# Nanobody substitutions against an acyl carrier protein

The target is an acyl carrier protein from Burkholderiaceae.

Target sequence: MKNELRTIIKDVAHLEASIDHIADSDDLYEAGLSSLNTIQLMLAIEKRFNIEIPDEMLNRQLFQSIDSLAGAVTHLQRAAQSA

Starting nanobody, numbered sequentially along the chain: QVQLVESGGGLVQPGGSLRLSCAASRSLSSFILVGWYRQAPGKERESVASHVVLRPPKYADSVKGRFTISRDNAKNTVYLQMNSLKPEDTAVYYCTTIDLETLERSWGQGTQVTVSS

The predicted pose of the binder on its target:
């Protein structure tokens, strides 16, 4: 999962630093994630993992790090399986 | 800091219609999400309609086909068209936005909608 997230971030966010040099807990906004890239990142993640991020989860913490994104994807995939 | 001012609430008969307005103090292009929540007495606040940038509008099952969210970018105003109103739609309706840049949510003060004969 986290490797797939890194690929998506690399393709969408256009960060200055290489994604390989960004730790899982590093702040993506400090690494250069912009507001426009955040929208594209959200849509790409939803498409790749076949999930829909609910409005209640849309906050700054969601996109804060690779760890935050992985946790959200895992949570939503489990919720979809329990339905 | 955004200010959201709702209007258009009131008392209406079952089967009637209302259009809620939400005037924003900033351009609607500054929001990733615009939407409407409601809270009836004794119930939790629930999402009614929302529109995330680049997605189609989303609606609660209880209002699908009856309510429509829309916007007028020139007036910085979000609308909720409510048709075929039922007593169950009685609630305080809140306009909400999520800032595109900070992802902080803002709320209006709410407008009362009462559906009663």
């Amino acid at each position: 999962m986290k490797n797939e997230l890194r690929t998506i971030i690399k393709d969408v966010a256009h960060l200055e630093a290489s994604i390989d040099h960004i730790a899982d807990s590093d702040d993506l906004y400090e690494a250069g994630l912009s507001s426009l890239n955040t929208i594209q990142l959200m849509l790409a993640i939803e498409k790749r993992f076949n999930i829909e991020i609910p409005d209640e989860m849309l906050n700054r913490q969601l996109f804060q790090s690779i760890d935050s994104l992985a946790g959200a994807v895992t949570h939503l995939q489990r919720a979809a399986q329990s339905a | 800091q955004v200010q959201l001012v709702e209007s258009g609430g009131g008392l209406v008969q079952p089967g009637g219609s209302l259009r809620l307005s939400c005037a924003a103090s900033r351009s609607l292009s500054s929001f990733i999400l615009v939407g409407w929540y409601r809270q009836a007495p004794g119930k939790e606040r629930e999402s009614v309609a929302s529109h995330v940038v680049l997605r189609p509008p989303k609606y609660a099952d209880s209002v699908k086909g009856r309510f429509t969210i829309s916007r007028d970018n020139a007036k910085n105003t979000v609308y909720l068209q409510m048709n075929s109103l039922k007593p169950e739609d009685t609630a305080v309706y809140y306009c909400t936005t999520i800032d595109l840049e900070t992802l902080e949510r803002s709320w209006g003060q709410g407008t009362q909608v009462t559906v009663s004969s």

All structures here are models, and every binding outcome is predicted from them rather than measured.

## L33K+K58R

This pair is predicted to hurt binding. In the template, our best design so far, binder Leu33 rests against target Asp55 and binder Lys58 forms a salt bridge with target Glu52. Both new side chains could pair with those acids, but the candidate has no reliable pose to inspect, so we keep the template.

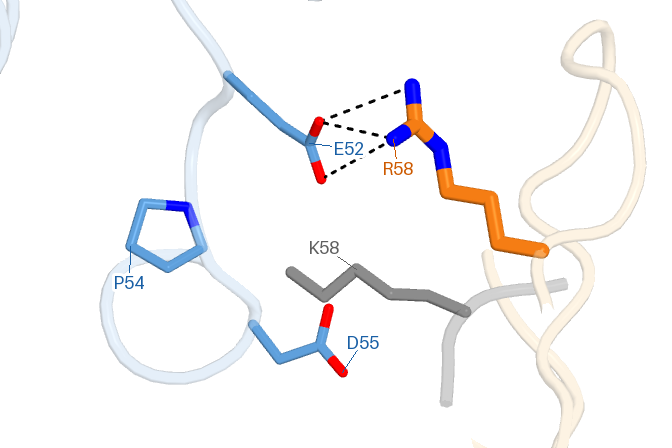
K58R near target Glu52, Pro54 and Asp55, with the old side chain gray, the new one orange and target residues blue. Throughout, dashed lines are the polar contacts of just the one model drawn; a bond that most other predictions lack is treated as absent in the text.

## I32F+V53G

With I32F+V53G, the binder likely ranks alongside the template, which stays. In CDR1, Ile32 reaches only target Ile39, whereas phenylalanine spreads across target Thr38, Ile39, Met42, Leu58 and Phe63. In CDR2, Gly53 gives up most of valine's packing on target Ile39, and binder Leu54 leaves target Leu43. Gains and losses may cancel.

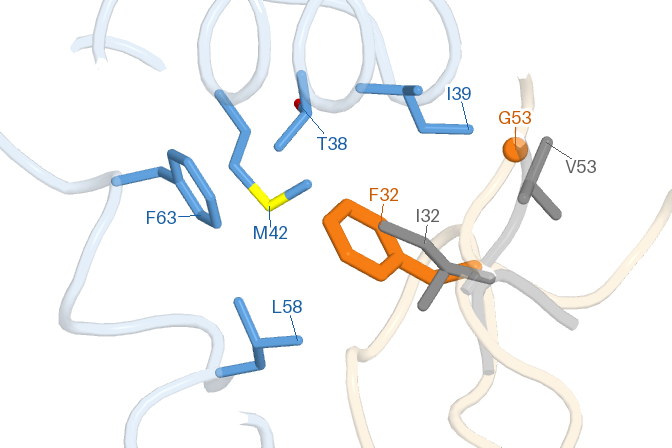
I32F+V53G beside target Thr38, Ile39, Met42, Leu58 and Phe63.

## I32Y+L54Y+E101Y

Relative to the template, these tyrosines weaken the predicted association and are dropped. They replace binder residues lying against target Ile39, Leu43 and Ser35, respectively. Their bulk or hydroxyls may fit poorly, but without a dependable pose we cannot tell.

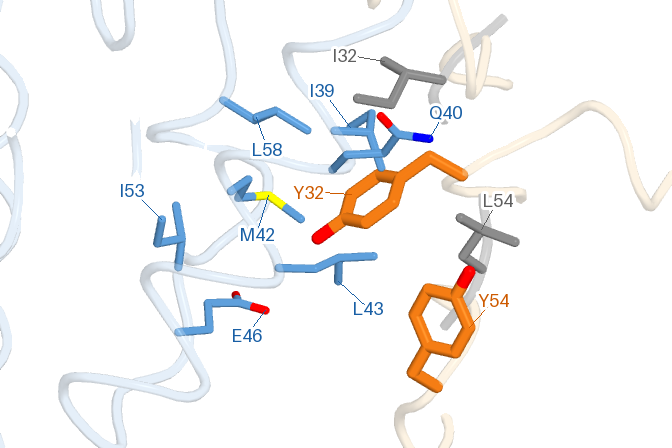
I32Y+L54Y near target Ile39, Met42 and Leu43.

## R55F+I98R+R105K

This candidate's predicted interface is worse than the template's, so it is set aside. Phe55 cannot reproduce binder Arg55's salt bridge to target Glu46 or its hydrogen bond to the target Ile53 backbone. In CDR3, Ile98 only grazed the target, while Arg105 bonded to the target Asp55 backbone. No trustworthy pose shows what replaces these contacts.

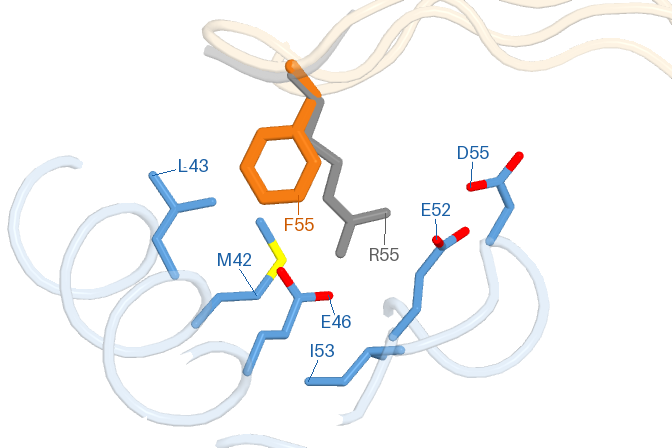
R55F, laid onto the template's pose, near target Leu43, Glu46 and Ile53.

## L33N+V53T+L100F

These substitutions are expected to hurt binding and are discarded. Binder Leu33, against target Asp55, and Val53, against target Ile39, both turn polar, while Leu100, also against target Ile39, becomes bulkier. Again the pose is too uncertain to assign a cause.

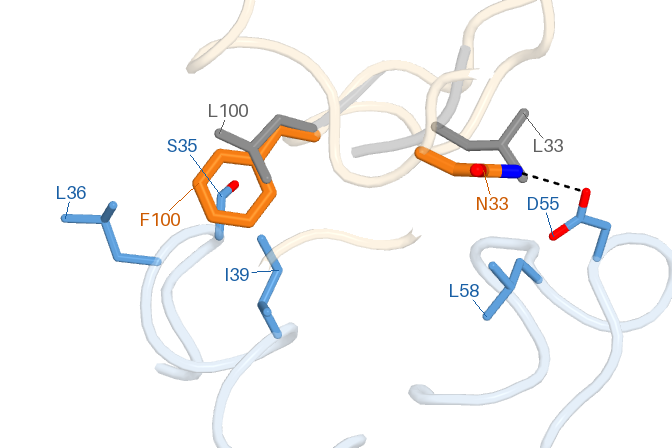
L100F+L33N near target Ser35, Ile39 and Asp55.

## V52L+L100T+E101D

The binder likely ranks level with the template, which we retain. The longer binder Leu52 settles on target Met42, which valine only brushed. Binder Thr100 trades leucine's contact with target Ile39 for Ser35, and binder Asp101 hydrogen-bonds to that serine where glutamate merely packed. New polar contacts may offset lost hydrophobic packing.

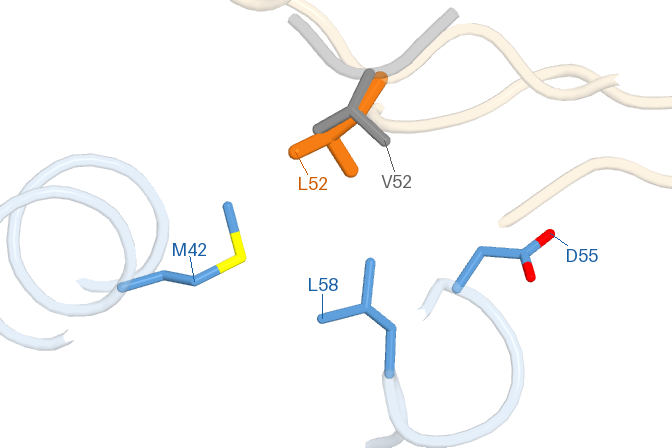
V52L beside target Met42, Asp55 and Leu58.

## I32F+L103Y+R105W

This combination greatly strengthens the predicted association and becomes the template. Binder Phe32 again covers the largely hydrophobic patch around target Ile39 and Met42. Binder Tyr103 keeps leucine's packing on target Asn59, Arg60 and Phe63, and adds a hydrogen bond to target Thr38. Binder Trp105 lies against target Asp55, replacing arginine's backbone bond. Since Phe32 appeared in an earlier tie, the rings may be working together.

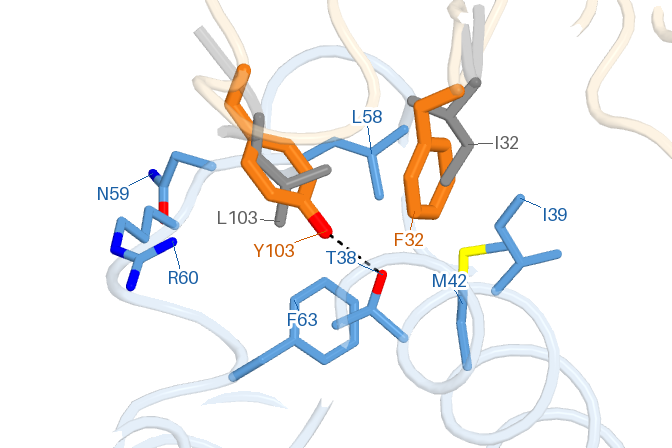
L103Y+I32F against target Thr38, Ile39, Met42, Arg60 and Phe63.

## F32I+Y103L

The modelled interface is worse after this double reversion, so the template stands. Binder Ile32 retreats to target Ile39 alone, and binder Leu103 still packs but cannot hydrogen-bond to target Thr38. Trp105 remains, so that binder residue alone apparently does not deliver the whole gain.

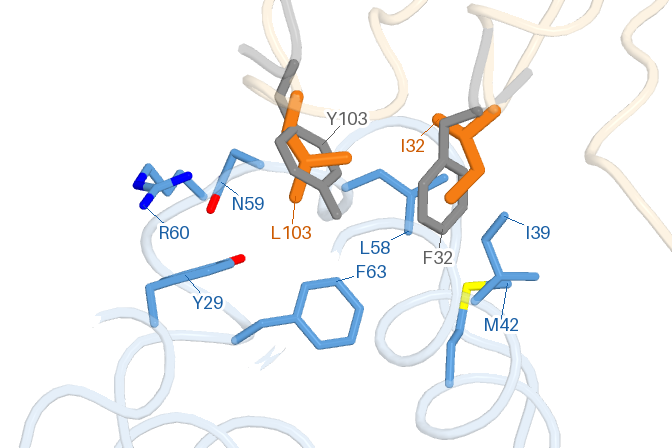
Y103L+F32I near target Ile39, Met42, Arg60 and Phe63.

## R55G+L100F+W105F

This trio is predicted to hurt binding severely and is dropped. Glycine strips away binder Arg55's packing on target Met42 and Leu43 and its salt bridges to target Glu46 and Asp55. Binder position 100 grows beside target Ser35 and Ile39, while 105 shrinks beside target Asp55. No credible pose emerges to separate these effects.

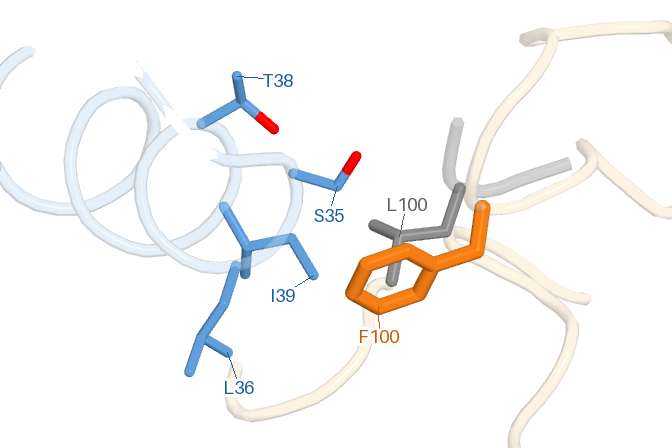
L100F near target Ser35, Leu36, Thr38 and Ile39.

## R55I+K58R

With this CDR2 pair, the binder likely ranks above the template, and replaces it. Binder Ile55 keeps the packing on target Met42 and Leu43 but surrenders arginine's polar bonds. Binder Arg58 takes over the salt bridge to target Glu46, giving up lysine's bridges to target Glu52 and Asp55. Binder Val52 and Leu54 also gain packing on target Ile39. Dividing the hydrophobic and charged jobs between residues may suit this surface.

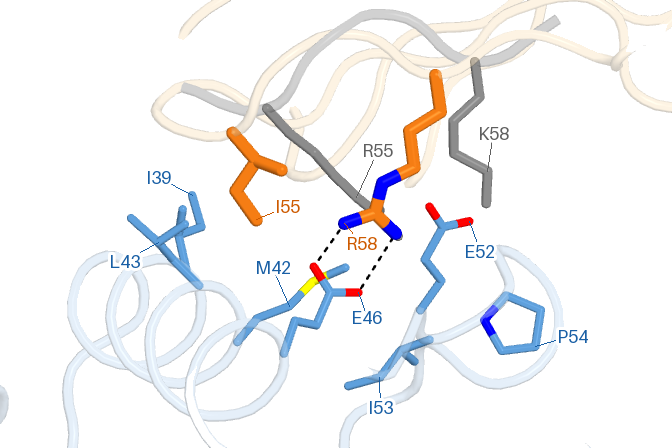
R55I+K58R beside target Met42, Leu43, Glu46 and Glu52.

## F32L+I55K+Y103L

The predicted association weakens, and the template stays. Binder Leu32 scarcely reaches the patch phenylalanine covered, and binder Leu103 loses target Thr38 and Leu58. Binder Lys55 leaves target Met42 and pairs with target Glu46, but binder Arg58 switches from that acid to target Glu52, so the bridge merely changes hands.

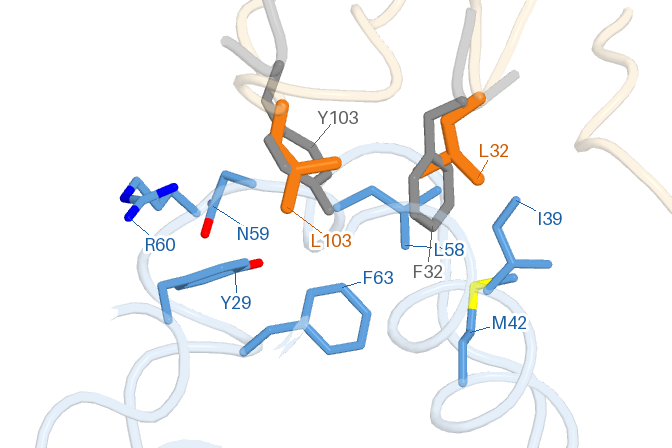
Y103L+F32L near target Ile39, Leu58, Arg60 and Phe63.

## L33K+V53G+P56L

The modelled interface improves, making this the new template. Binder Lys33 adds a salt bridge to leucine's packing on target Asp55, and also reaches target Leu58. Binder Gly53 grazes target Ile39 much as valine did, while binder Leu56 brushes target Leu43 where proline had no stable contact. Binder Val52 shifts from target Ile39 to Leu43, and binder Ile98 replaces Ser50 as a partner of target Asp55.

The salt bridge is a plausible contributor, though not isolated. Lys33 and Arg58 fared worse together in the starting binder, so their surroundings evidently matter.

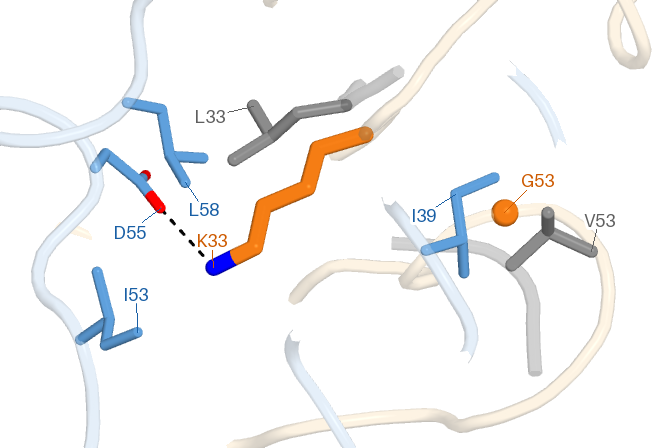
L33K+V53G near target Ile39, Asp55 and Leu58.

## F32H+I55V+L56M

These substitutions are predicted to hurt binding badly and are discarded. Binder His32 holds none of phenylalanine's contacts, perhaps because its smaller, polar ring suits the patch poorly. Binder Val55 packs on target Leu43, where isoleucine had come to graze only target Ile39, and binder Met56 loses leucine's light touch on Leu43.

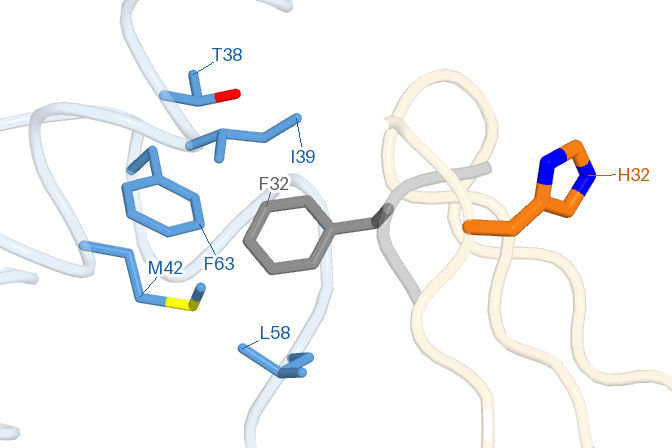
F32H beside target Thr38, Ile39, Met42, Leu58 and Phe63.

## K33Y+W105H

The binder likely ranks far below the template, which we keep. Binder Tyr33 still lies against target Asp55 but loses the salt bridge and target Leu58. Binder His105 hardly reaches the aspartate that tryptophan packed against. Both substitutions loosen the hold on one target residue, which may explain the drop.

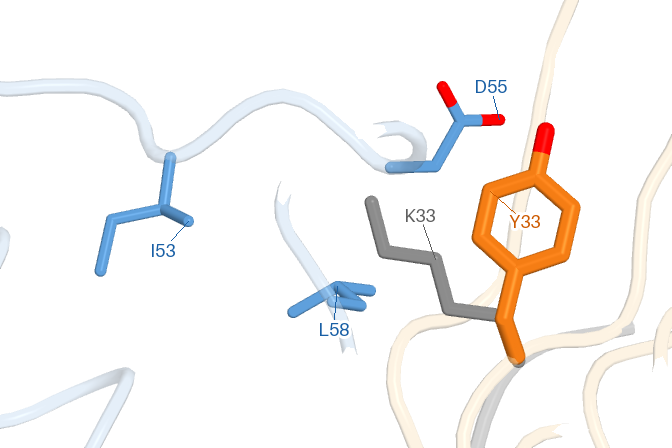
K33Y near target Ile53, Asp55 and Leu58.

## G53D+I55V+E101Q

The predicted association weakens sharply, leaving the template in place. Binder Asp53 loses glycine's faint contact with target Ile39, binder Val55 again finds target Leu43, and binder Gln101 skims target Ser35 and Arg60 as glutamate did. Binder Lys33 also leaves target Leu58, and Val52 leaves target Leu43. A charge near hydrophobic surface could be costly, but these modest contact changes do not explain so large a fall.

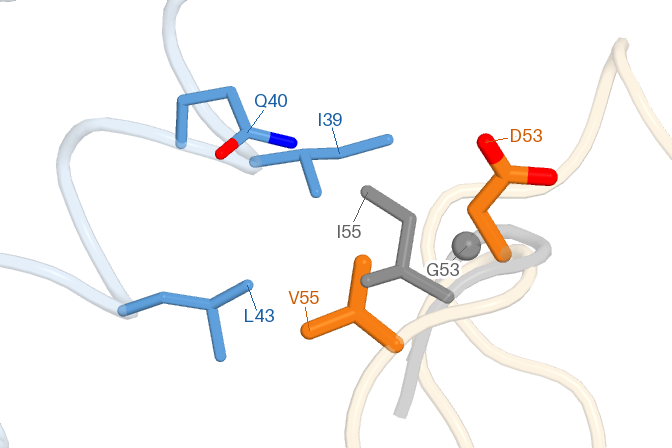
I55V+G53D near target Ile39, Gln40 and Leu43.

## I98K+L100H+Y103F

The modelled interface is much worse, and this CDR3 candidate is dropped. Binder Lys98 leaves isoleucine's place on target Asp55 to bond with the target Leu58 backbone. Binder His100 hydrogen-bonds to target Ser35 but abandons target Leu36 and Ile39. Binder Phe103 packs like tyrosine but lacks the hydroxyl for target Thr38. The new bonds apparently fail to repay these losses.

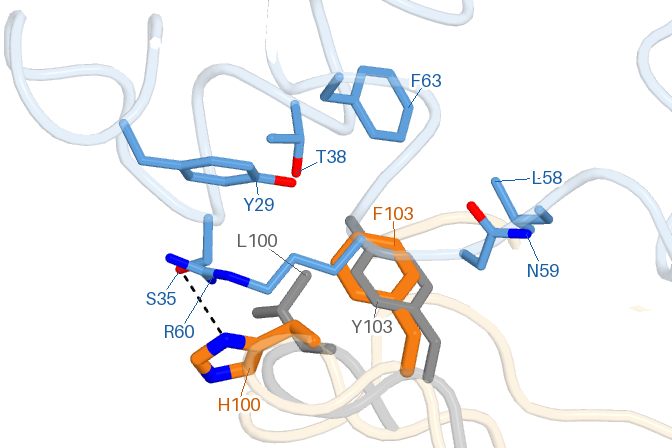
Y103F+L100H near target Ser35, Thr38, Arg60 and Phe63.

## F32L+E101D

This pair is expected to hurt binding, so the template stays. Binder Leu32 retains only target Ile39 and Leu58 from phenylalanine's patch. Binder Asp101 hydrogen-bonds to target Ser35, which glutamate only skimmed, but binder Tyr103 loses its bond to target Thr38. Reduced hydrophobic coverage is a likely cost.

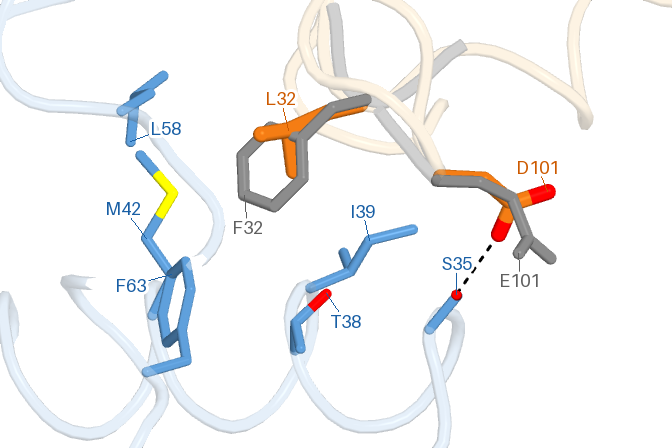
F32L+E101D near target Ser35, Ile39 and Leu58.

## F32M+W105K

The binder likely ranks below the template, and we keep neither substitution. Binder Met32 covers most of phenylalanine's patch but misses target Leu58. Binder Lys105 still packs on target Asp55 and adds a backbone hydrogen bond, while binder Lys33 loses its packing there. Flexible chains may be poorer substitutes for rigid rings than their contacts suggest.

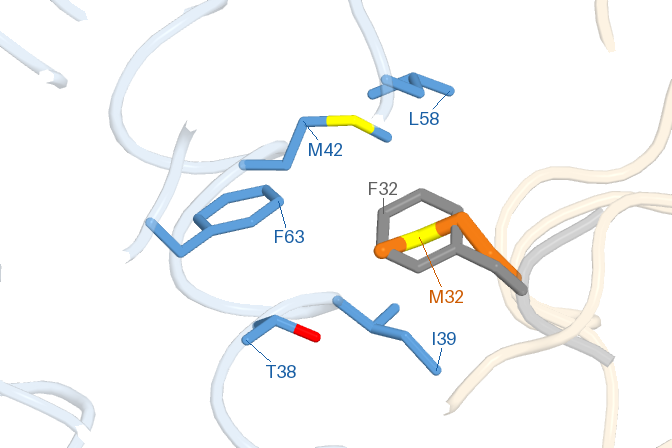
F32M against target Thr38, Ile39, Met42, Leu58 and Phe63.

## What this target wants

The best design carries I32F+L33K+V53G+R55I+P56L+K58R+L103Y+R105W. It is predicted to bind far better than the starting nanobody, with a confidently modelled interface.

Final sequence: QVQLVESGGGLVQPGGSLRLSCAASRSLSSFFKVGWYRQAPGKERESVASHVGLILPRYADSVKGRFTISRDNAKNTVYLQMNSLKPEDTAVYYCTTIDLETYEWSWGQGTQVTVSS

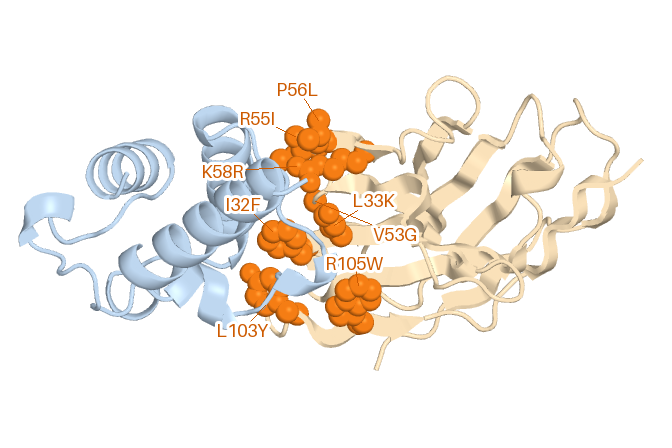
The whole final complex, with the target pale blue, the binder pale orange and side chains that differ from the start as orange spheres.

The predictions favor an aromatic core. Binder Phe32 covers the patch around target Ile39, Met42, Leu58 and Phe63, and binder Tyr103 packs on target residues 58 to 60 and Phe63 while hydrogen-bonding to target Thr38. Beside them, aliphatic binder residues suit the hydrophobic surface: Leu100 on target Leu36 and Ile39, and Val52 on target Leu43.

The models also favor positive charges facing the target's acids, with binder Lys33 at target Asp55 and binder Arg58 at target Glu46. Binder Trp105 and Ile98 pack around that aspartate, and framework Tyr37 hydrogen-bonds to it.

Most substitutions came in groups, so individual preferences remain inferences. With that caution, the predictions argue against shrinking Phe32 or Trp105, removing the Tyr103 hydroxyl or the Lys33 charge, placing an acid at binder position 53, or putting a ring at binder position 100.